# Sequential mutations in an antibody Fv modelled against Acinetobacter TonB

The target was the protein TonB from Acinetobacter.

Target sequence: MQKQTAETTQKSTQQNTSVPEEKFDVSNYKPANKAPPKYPEQALDRRLEGDCTIAYTVNAQGRVENPKAQGDCHPLFVRPALQAAKQFQYQPRKVNGQAVAVQNVKNTFQFRLAGAS

Starting antibody Fv, numbered sequentially along each chain (H: heavy, L: light): VH: EVQLQESGPSLVKPSQTLSLTCSVTGDSDTNNWWSWIRKFPGNKLEYMGYITGSGKRYYHPSLKSRISITRDTSKNQYYLQLNSVTTEDTATYYCARDYLEYWGQGTSVTVSS VL: DIVLTQSPATLSVTPGDSVSLSCRASQSISDYLHWYQQKSHESPRLLIKYVSELESGIPSRFSGSGSGTDFTLSINSVETEDFGMYFCQQMSSLPLTFGGGTKLEIK

Predicted complex (target, then binder):
Amino acid sequence: MQKQTAETTQKSTQQNTSVPEEKFDVSNYKPANKAPPKYPEQALDRRLEGDCTIAYTVNAQGRVENPKAQGDCHPLFVRPALQAAKQFQYQPRKVNGQAVAVQNVKNTFQFRLAGAS
Amino acid sequence: EVQLQESGPSLVKPSQTLSLTCSVTGDSDTNNWWSWIRKFPGNKLEYMGYITGSGKRYYHPSLKSRISITRDTSKNQYYLQLNSVTTEDTATYYCARDYLEYWGQGTSVTVSS
Amino acid sequence: DIVLTQSPATLSVTPGDSVSLSCRASQSISDYLHWYQQKSHESPRLLIKYVSELESGIPSRFSGSGSGTDFTLSINSVETEDFGMYFCQQMSSLPLTFGGGTKLEIK
Repeated sequence: MQKQTAETTQKSTQQNTSVPEEKFDVSNYKPANKAPPKYPEQALDRRLEGDCTIAYTVNAQGRVENPKAQGDCHPLFVRPALQAAKQFQYQPRKVNGQAVAVQNVKNTFQFRLAGAS
Repeated sequence: EVQLQESGPSLVKPSQTLSLTCSVTGDSDTNNWWSWIRKFPGNKLEYMGYITGSGKRYYHPSLKSRISITRDTSKNQYYLQLNSVTTEDTATYYCARDYLEYWGQGTSVTVSS
Repeated sequence: DIVLTQSPATLSVTPGDSVSLSCRASQSISDYLHWYQQKSHESPRLLIKYVSELESGIPSRFSGSGSGTDFTLSINSVETEDFGMYFCQQMSSLPLTFGGGTKLEIK
């Protein structure tokens, strides 16, 4: 005979409780515009392709701060990827009506030649 | 604070293999890349190569037949191996992070009989 | 390999002088040019990245200019701690290459 144990899952029944404010999925935080990076002429000449991931903070005004290329980015793609990331504008994240910074935001720029986009 | 320190022998005989270790303390992002650079007598700097966070390697073409750069990420250590050394490999060897914004203290290596 | 030629090889100045150091690339490197300082028995220290972007903690008397093949590091009112070696470095093409250096010394 199976013993039924009543586990009390206590859900807060406080009125109008919003989603936990500290739970935020950074991977879904996207810029309002995504201008592509400039393909560097030296990379075109050598037919180099690759990915370049830029990590940064998005400040309370929706602007990129402290962008840094991650270590798999070929040196030729670093500058154009940084320049493209610096131009991003985000919708500021708001917590209780106040704009806040978002740490560890990333964007991967893809540099491709053969008609792929 | 991130700190880099090179270690290894200060004297190596011709035809032997030079083996150096770069030990990293402080903080280590797994997405960093690590370079080896050497400075010859007379102040000439030579970029030797790198290893990336995913293990991708690049070697200077003039060293390609003799050089190996490896890592042990569990120890936060990066290794340079240079085979078949000659007196022309006498230099101060540096490791550096990412786009060369952080350098180790350097280790002096003499290749002599 | 991209060759970087620095001139002059040695520059002797009195503290308070303003100086310019030249770096010339054998082919266009756009703005992929960095400047390092190396004092005796020290490791290279990054001063300026991408021609003109001053690294954090570097005094504003340092500045950089140029593009393409011709680049200049300027020091406005040299101070005694500025004496040492200066190297340019290109990041446009592998292998990364350095200039031969300019020694800044007291007159």

The structures and the shifts in binding described here all came from computation; none was measured.

## Trial 1: L:D31Q/L:Y50E/L:L94T

The starting design served as the first template. Three light-chain mutations were combined. In CDR-L1, L:Asp31 formed a salt bridge with target Arg79; in CDR-L2, L:Tyr50 packed against the same arginine; in CDR-L3, L:Leu94 made only slight contact with target His74. The combination was predicted to strongly destabilize the complex, and the template was kept. No reliable pose emerged, so the new contacts could not be read. Losing the negative charge of L:Asp31 opposite Arg79 may have contributed.

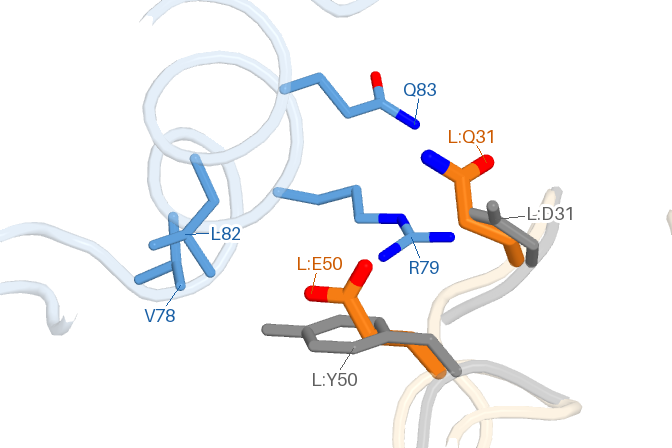
Close-up of L:Y50E and L:D31Q, with the variant laid onto the earlier design's pose (old side chains gray, new ones orange, target residues Val78, Arg79, Leu82 and Gln83 blue). Here and below, any dashes link polar atoms that lie close in one sampled model; a bond that most other predictions lack is treated as absent in the text.

## Trial 2: H:N31W/H:Y99I/L:Y32I

Each mutation replaced a residue in contact with the target. H:Asn31 (CDR-H1) packed on target Gln70 and shared a backbone-to-backbone hydrogen bond with Gly71. H:Tyr99 (CDR-H3) packed on Ala69 and Val78. L:Tyr32 (CDR-L1) packed on Leu76 and Arg79, and its side chain hydrogen-bonded to the backbone of Leu76. Together the changes were predicted to destabilize the complex, so the template did not change. The modelled pose was too uncertain to show new contacts. Both isoleucines lacked the aromatic ring and hydroxyl of tyrosine, a plausible cause.

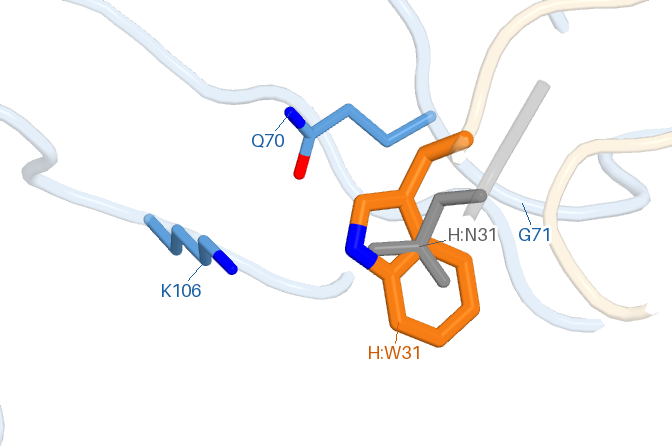
Close-up of H:N31W with target residues Gln70, Gly71 and Lys106.

## Trial 3: L:I29L/L:Y32W/L:S92T

The same template received three light-chain mutations. L:Ile29 (CDR-L1) lay at the edge of target Gln42, and L:Ser92 (CDR-L3) made marginal contact with Gln42, Arg46 and Leu76. L:Tyr32 again supplied packing on Leu76 and Arg79 and a hydrogen bond to the Leu76 backbone. A strong destabilization was predicted, and the template stood. With no dependable pose, the new contacts remained unknown. Tryptophan kept an aromatic side chain at L:32 but lacked the tyrosine hydroxyl, which may have mattered.

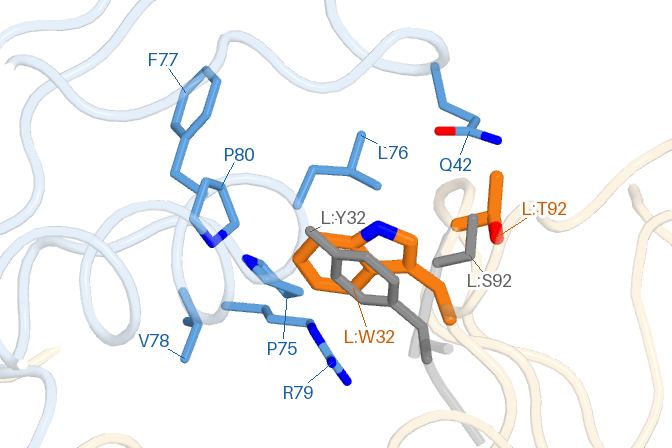
Close-up of L:Y32W and L:S92T with target residues Gln42, Pro75, Leu76, Phe77, Val78, Arg79 and Pro80.

## Trial 4: H:D29E

This single mutation lengthened an acidic side chain in CDR-H1 by one methylene group while keeping its charge. H:Asp29 had made only glancing contact with target Gln70. The mutation was predicted to strongly stabilize the complex, and the H:D29E design became the template. H:Glu29 itself had no lasting contact with the target, so the interface contacts do not explain the size of the gain.

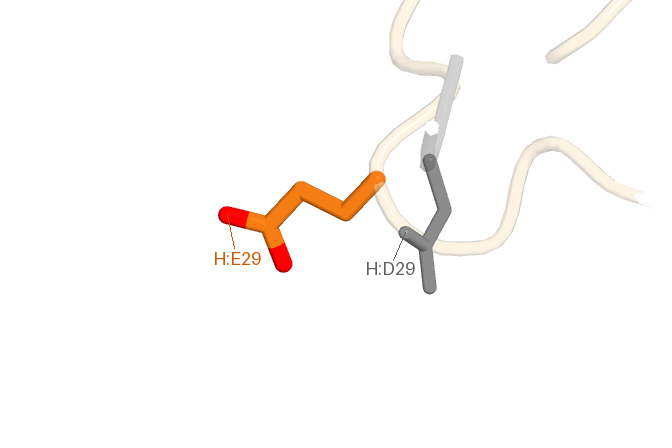
Close-up of H:D29E, with the old binder laid onto the new pose and no target residue close enough to be drawn.

## Trial 5: H:Y99F/L:Y32G/L:Y50F

Three tyrosines were replaced in the new template. H:Tyr99 packed on target Ala69 and Val78, with side-chain hydrogen bonds to the backbones of Gln70 and Cys73. L:Tyr32 contacted Leu76 and Arg79, and L:Tyr50 packed on Arg79. The complex was predicted to be strongly destabilized, leaving the template in place. H:Phe99 still packed on Ala69 and Val78, but its hydrogen bonds were gone. L:Gly32 had no lasting target contact, while L:Phe50 packed on Arg79 and Leu82. The missing tyrosine hydroxyls and the lost side chain at L:32 offer a likely reason, though their shares cannot be separated.

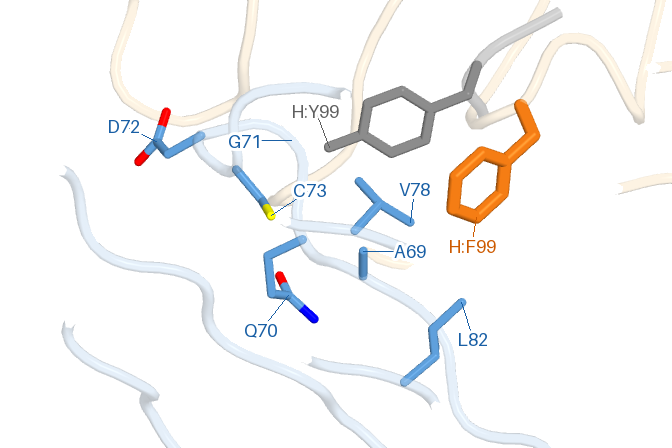
Close-up of H:Y99F with target residues Ala69, Gln70, Gly71, Asp72, Cys73, Val78 and Leu82.

## Trial 6: H:Y99F/L:D31S/L:S92G

H:Y99F was tried again, now with two other light-chain mutations. In the template, H:Tyr99 combined packing on target Ala69 and Val78 with hydrogen bonds to the Gln70 and Cys73 backbones. L:Asp31 packed on and formed a salt bridge with Arg79, and the backbone of L:Ser92 hydrogen-bonded to Arg46. This set, too, was predicted to strongly destabilize the complex, and it was not carried forward. H:Phe99 packed on Pro75 and Val78 without the former hydrogen bonds. L:Ser31 kept a hydrogen bond to Arg79, and L:Gly92 only grazed Gln42 and Leu76. Elsewhere, H:Trp33 gained a hydrogen bond to the Cys73 backbone, while H:Thr52 lost packing on Asp72. Replacing a salt bridge with an uncharged contact at L:31 probably carried a cost.

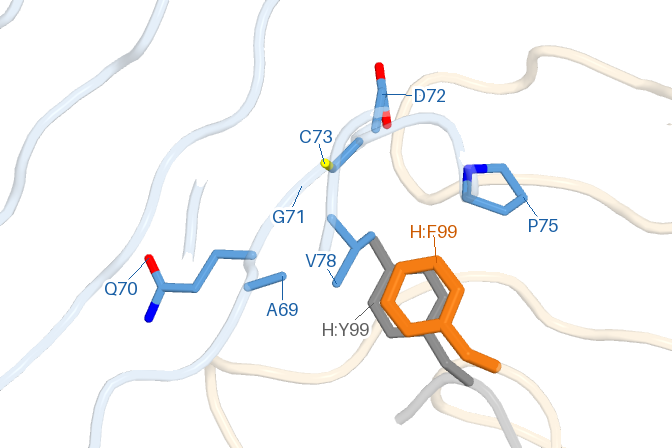
Close-up of H:Y99F with target residues Ala69, Gln70, Gly71, Asp72, Cys73, Pro75 and Val78.

## Trial 7: H:N31D/H:N32V/L:S30N

Two neighbouring CDR-H1 residues and one in CDR-L1 were changed. In the current template, H:Asn31 had no lasting target contact, H:Asn32 brushed Gly71, and L:Ser30 lay at the margin of Gln42. The combination was predicted to stabilize the complex and became the template. H:Asp31 packed on target Gln70 and hydrogen-bonded to the Gly71 backbone through both its side chain and its own backbone, despite lying near the like-charged Asp72. H:Val32 still made only slight contact with Gly71. L:Asn30 packed on and hydrogen-bonded to Gln42.

The backbones of H:Gly53 and H:Ser54 also gained hydrogen bonds, to Gly71 and Asp72 respectively. H:Tyr99 exchanged packing on Ala69 for Pro75, H:Thr52 lost packing on Gly71, and L:Tyr32 lost packing on Arg79. The added polar contacts probably helped, but no single mutation can be credited.

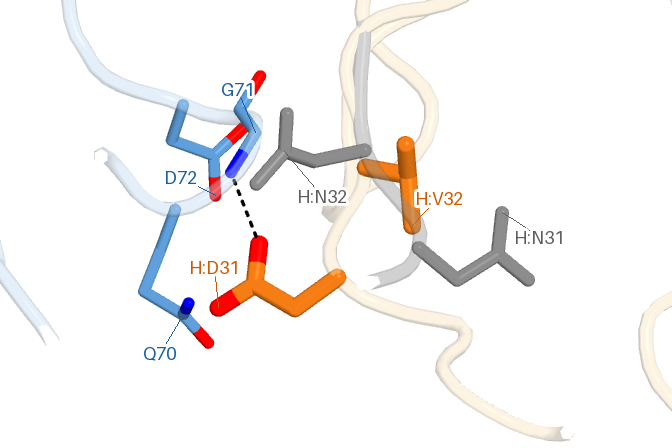
Close-up of H:N31D and H:N32V, with the old binder laid onto the new pose and target residues Gln70, Gly71 and Asp72 drawn.

## Trial 8: H:G53F/L:Y32L/L:S92I

All three mutations introduced larger or more hydrophobic side chains at polar contact points. H:Gly53 (CDR-H2) shared a backbone-to-backbone hydrogen bond with target Gly71. L:Tyr32 packed on Leu76 and hydrogen-bonded to its backbone. L:Ser92 hydrogen-bonded to Gln42 through its side chain and to Arg46 through its backbone. Strong destabilization was predicted, and the template was retained.

H:Phe53 made only slight contact with Gly71 and Asp72, L:Leu32 packed on Arg79, and L:Ile92 packed on Gln42. The original hydrogen bonds at all three positions disappeared. H:Asp31 also lost its side-chain hydrogen bond to the Gly71 backbone and its proximity to Asp72; L:Asn30 lost its hydrogen bond to Gln42, and L:Asp31 gained packing on Arg79. Hydrophobic contact apparently did not compensate for the lost polar contacts.

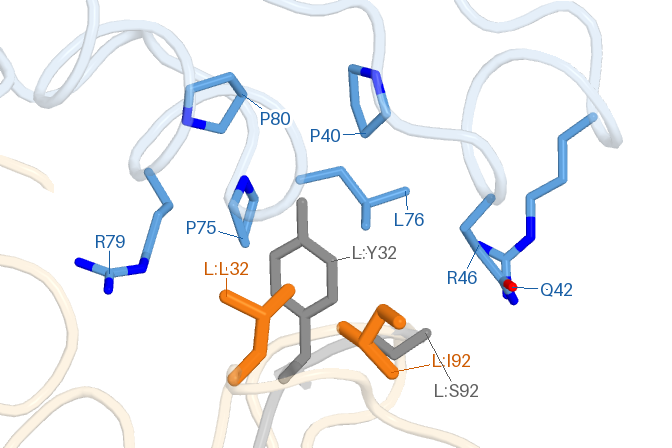
Close-up of L:Y32L and L:S92I with target residues Pro40, Gln42, Arg46, Pro75, Leu76, Arg79 and Pro80.

## Trial 9: H:T52S/H:G53D/L:S93N

Two adjacent CDR-H2 positions and one in CDR-L3 were mutated. H:Thr52 packed on and hydrogen-bonded to target Asp72, the H:Gly53 backbone bonded to that of Gly71, and L:Ser93 made minor contact with Arg46. The result was a prediction of strong destabilization, and the template remained unchanged. No trustworthy pose was available to define new contacts. The added negative charge of H:Asp53 near target Asp72 may have been unfavorable.

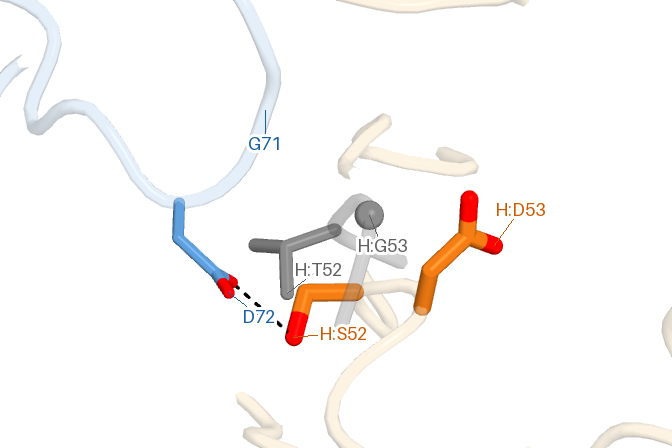
Close-up of H:T52S and H:G53D with target residues Gly71 and Asp72.

## Trial 10: H:D31T

This trial isolated H:31 in CDR-H1. The template's H:Asp31 packed on target Gln70, formed side-chain and backbone hydrogen bonds to the Gly71 backbone, and sat near the like-charged Asp72. Threonine was predicted to strongly destabilize the complex, even though it removed that charge repulsion; H:Asp31 was kept. The pose was too uncertain to reveal the replacement contacts. Loss of the carboxylate that bonded to Gly71 is a reasonable inference.

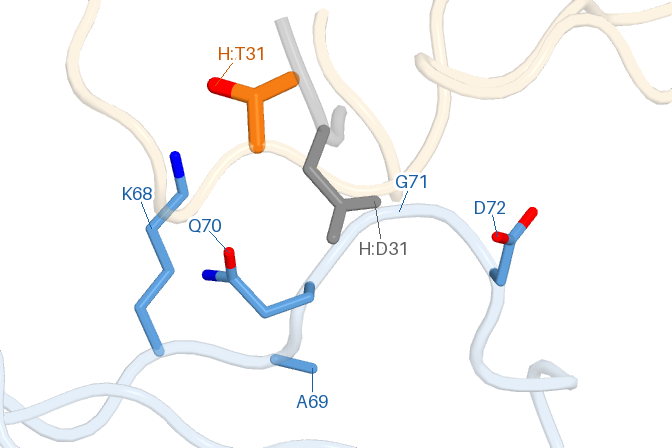
Close-up of H:D31T, with the variant laid onto the earlier design's pose and target residues Lys68, Ala69, Gln70, Gly71 and Asp72 drawn.

## Trial 11: H:D31Y/H:V32I/H:D98L

H:Asp31 was replaced again, alongside H:Val32, which lightly touched target Gly71, and H:Asp98 in CDR-H3, which formed a salt bridge with Lys68. H:Asp31 had provided packing on Gln70 and hydrogen bonds to the Gly71 backbone. The three mutations were predicted to strongly destabilize the complex, so the template was unaltered.

H:Tyr31 packed on Gly71 and made backbone-to-backbone hydrogen bonds with Gly71 and Asp72. H:Ile32 packed on Gln70, but H:Leu98 only skimmed Cys73 and Pro75. H:Trp33 gained packing on Cys73 and His74, whereas backbone hydrogen bonds from H:Gly53 and H:Ser54 were lost, as was the H:Tyr99 bond to the Gln70 backbone. Leucine could not replace the salt bridge to Lys68, a likely part of the penalty.

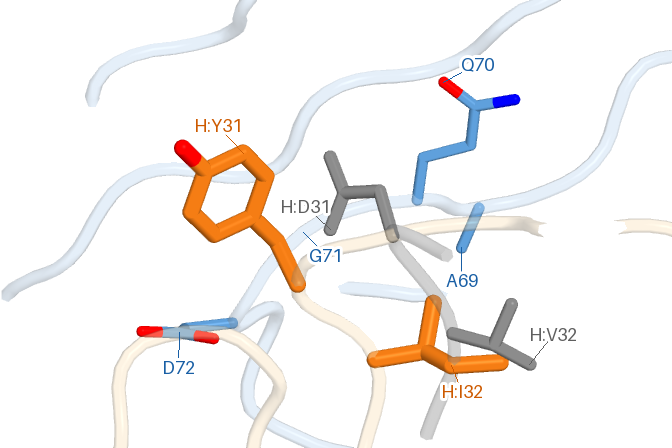
Close-up of H:D31Y and H:V32I with target residues Ala69, Gln70, Gly71 and Asp72.

## Trial 12: H:G53S/L:Y32F/L:Y50W

These were comparatively conservative mutations at three contact positions. The H:Gly53 backbone was bonded to that of target Gly71; L:Tyr32 packed on Leu76 and hydrogen-bonded to its backbone; and L:Tyr50 packed on Arg79. The set was nevertheless predicted to strongly destabilize the complex, and the template was preserved. New contacts could not be assigned without a reliable pose. L:Phe32 retained the ring but not the hydroxyl, consistent with a need for the hydrogen bond at this position.

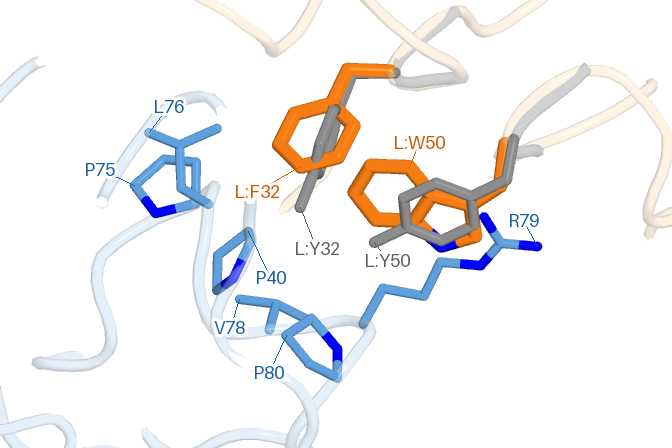
Close-up of L:Y32F and L:Y50W, with the variant laid onto the earlier design's pose and target residues Pro40, Pro75, Leu76, Val78, Arg79 and Pro80 drawn.

## Trial 13: H:W34F/H:T52S/H:Y58F

H:Trp34 (CDR-H1) and H:Tyr58 (CDR-H2) had no lasting target contact, while H:Thr52 packed on and hydrogen-bonded to target Asp72. All three mutations reduced side-chain size. Together they were predicted to stabilize the complex, and they entered the template. H:Ser52 preserved both contacts with Asp72, as expected from its retained hydroxyl; H:Phe34 and H:Phe58 remained without lasting target contact. The listed contacts therefore do not explain the gain or identify which mutation produced it.

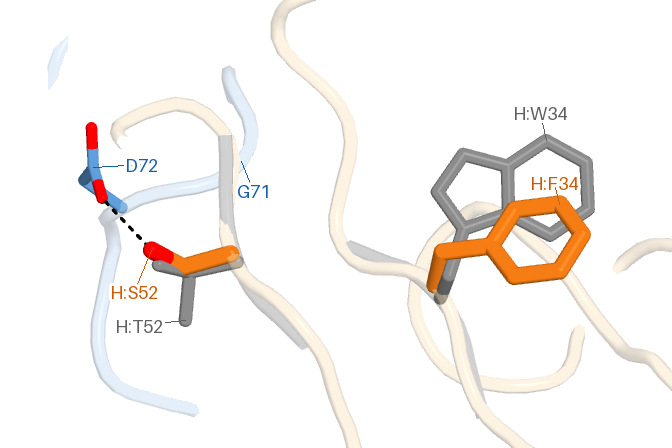
Close-up of H:T52S and H:W34F with target residues Gly71 and Asp72.

## Trial 14: H:W33L/H:D98Q/L:E53Y

One aromatic and two acidic residues were replaced. H:Trp33 (CDR-H1) packed on target Pro75, H:Asp98 packed on and formed a salt bridge with Lys68, and L:Glu53 (CDR-L2) formed another with Arg79. The mutations were predicted to strongly destabilize the complex and were set aside.

The binder shifted on the target. H:Leu33 packed on Gly71 and Pro75, H:Gln98 lay loosely against Ala69, Gln70 and Gly71, and L:Tyr53 had little contact with Arg79. H:Tyr50 gained packing on Pro75, H:Tyr99 on Ala69, and L:Tyr32 on Arg79. H:Arg97 moved away from the like-charged Lys68, but L:Asn30 lost packing on Gln42 and L:Tyr32 lost its hydrogen bond to the Leu76 backbone. The loss of two salt bridges probably outweighed the new packing.

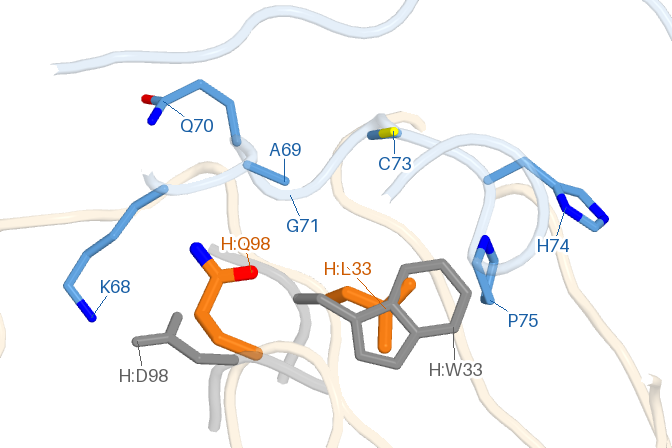
Close-up of H:W33L and H:D98Q with target residues Lys68, Ala69, Gln70, Gly71, Cys73, His74 and Pro75.

## Trial 15: H:G53Q/H:Y99R/L:I29L

The H:Gly53 backbone was bonded to that of target Gly71. H:Tyr99 packed on Cys73, Pro75 and Val78 and hydrogen-bonded to the backbones of Gln70 and Cys73, while L:Ile29 made minor contact with Gln42. This combination was predicted to strongly destabilize the complex, and the template again stood. No new contacts could be assigned with confidence. Arginine replaced an aromatic ring with a charged chain beside Pro75 and Val78, a plausible source of the loss.

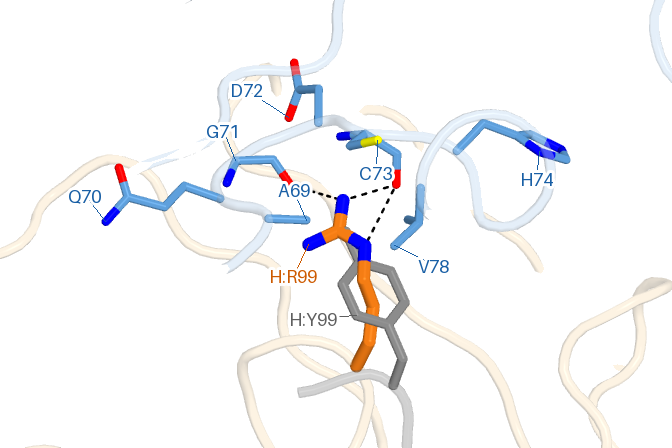
Close-up of H:Y99R with target residues Ala69, Gln70, Gly71, Asp72, Cys73, His74 and Val78.

## Final design

The best design overall was the one from trial 13. It carried H:D29E/H:N31D/H:N32V/H:W34F/H:T52S/H:Y58F and L:S30N, and was predicted to be strongly stabilized relative to the start.

Final antibody Fv: VH: EVQLQESGPSLVKPSQTLSLTCSVTGDSETDVWFSWIRKFPGNKLEYMGYISGSGKRFYHPSLKSRISITRDTSKNQYYLQLNSVTTEDTATYYCARDYLEYWGQGTSVTVSS VL: DIVLTQSPATLSVTPGDSVSLSCRASQSINDYLHWYQQKSHESPRLLIKYVSELESGIPSRFSGSGSGTDFTLSINSVETEDFGMYFCQQMSSLPLTFGGGTKLEIK

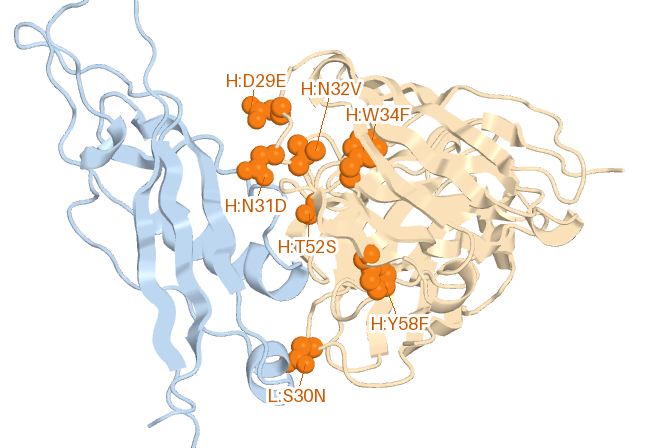
The whole final complex, with the target pale blue, the binder pale orange and the side chains that differ from the start shown as orange spheres.

## What this target favored in a binder

The predictions favored a polar heavy-chain contact with the target's 70–72 loop. Aspartate was preferred at H:31: threonine alone brought a large predicted loss, while tryptophan and tyrosine failed only in combinations. Glycine at H:53 accompanied every successful design; phenylalanine, aspartate, serine and glutamine all appeared in losing sets. A small hydroxyl residue suited H:52, where serine kept the contacts with target Asp72.

Around this loop, the predictions favored tyrosine at H:99, for both packing and hydrogen bonding, and aspartate at H:98 opposite Lys68. H:Trp33 packed on Pro75, but its single replacement was not tested alone.

On the light chain, acidic residues at L:31 and L:53 suited target Arg79, and tyrosine at L:32 paired packing with a hydrogen bond to the Leu76 backbone. Tyrosine at L:50 packed on Arg79, serine at L:92 served Gln42 and Arg46, and asparagine at L:30 added contact with Gln42. Replacements at L:31, L:32, L:50, L:53 and L:92 were always tested in combination, so their individual costs remain uncertain.

The predictions therefore advise against removing acids that face Lys68 or Arg79, trading the key tyrosines for residues without a hydroxyl, or adding a side chain at H:53. They also show that contacts are not the whole account: H:D29E alone gave a large predicted gain without any lasting target contact.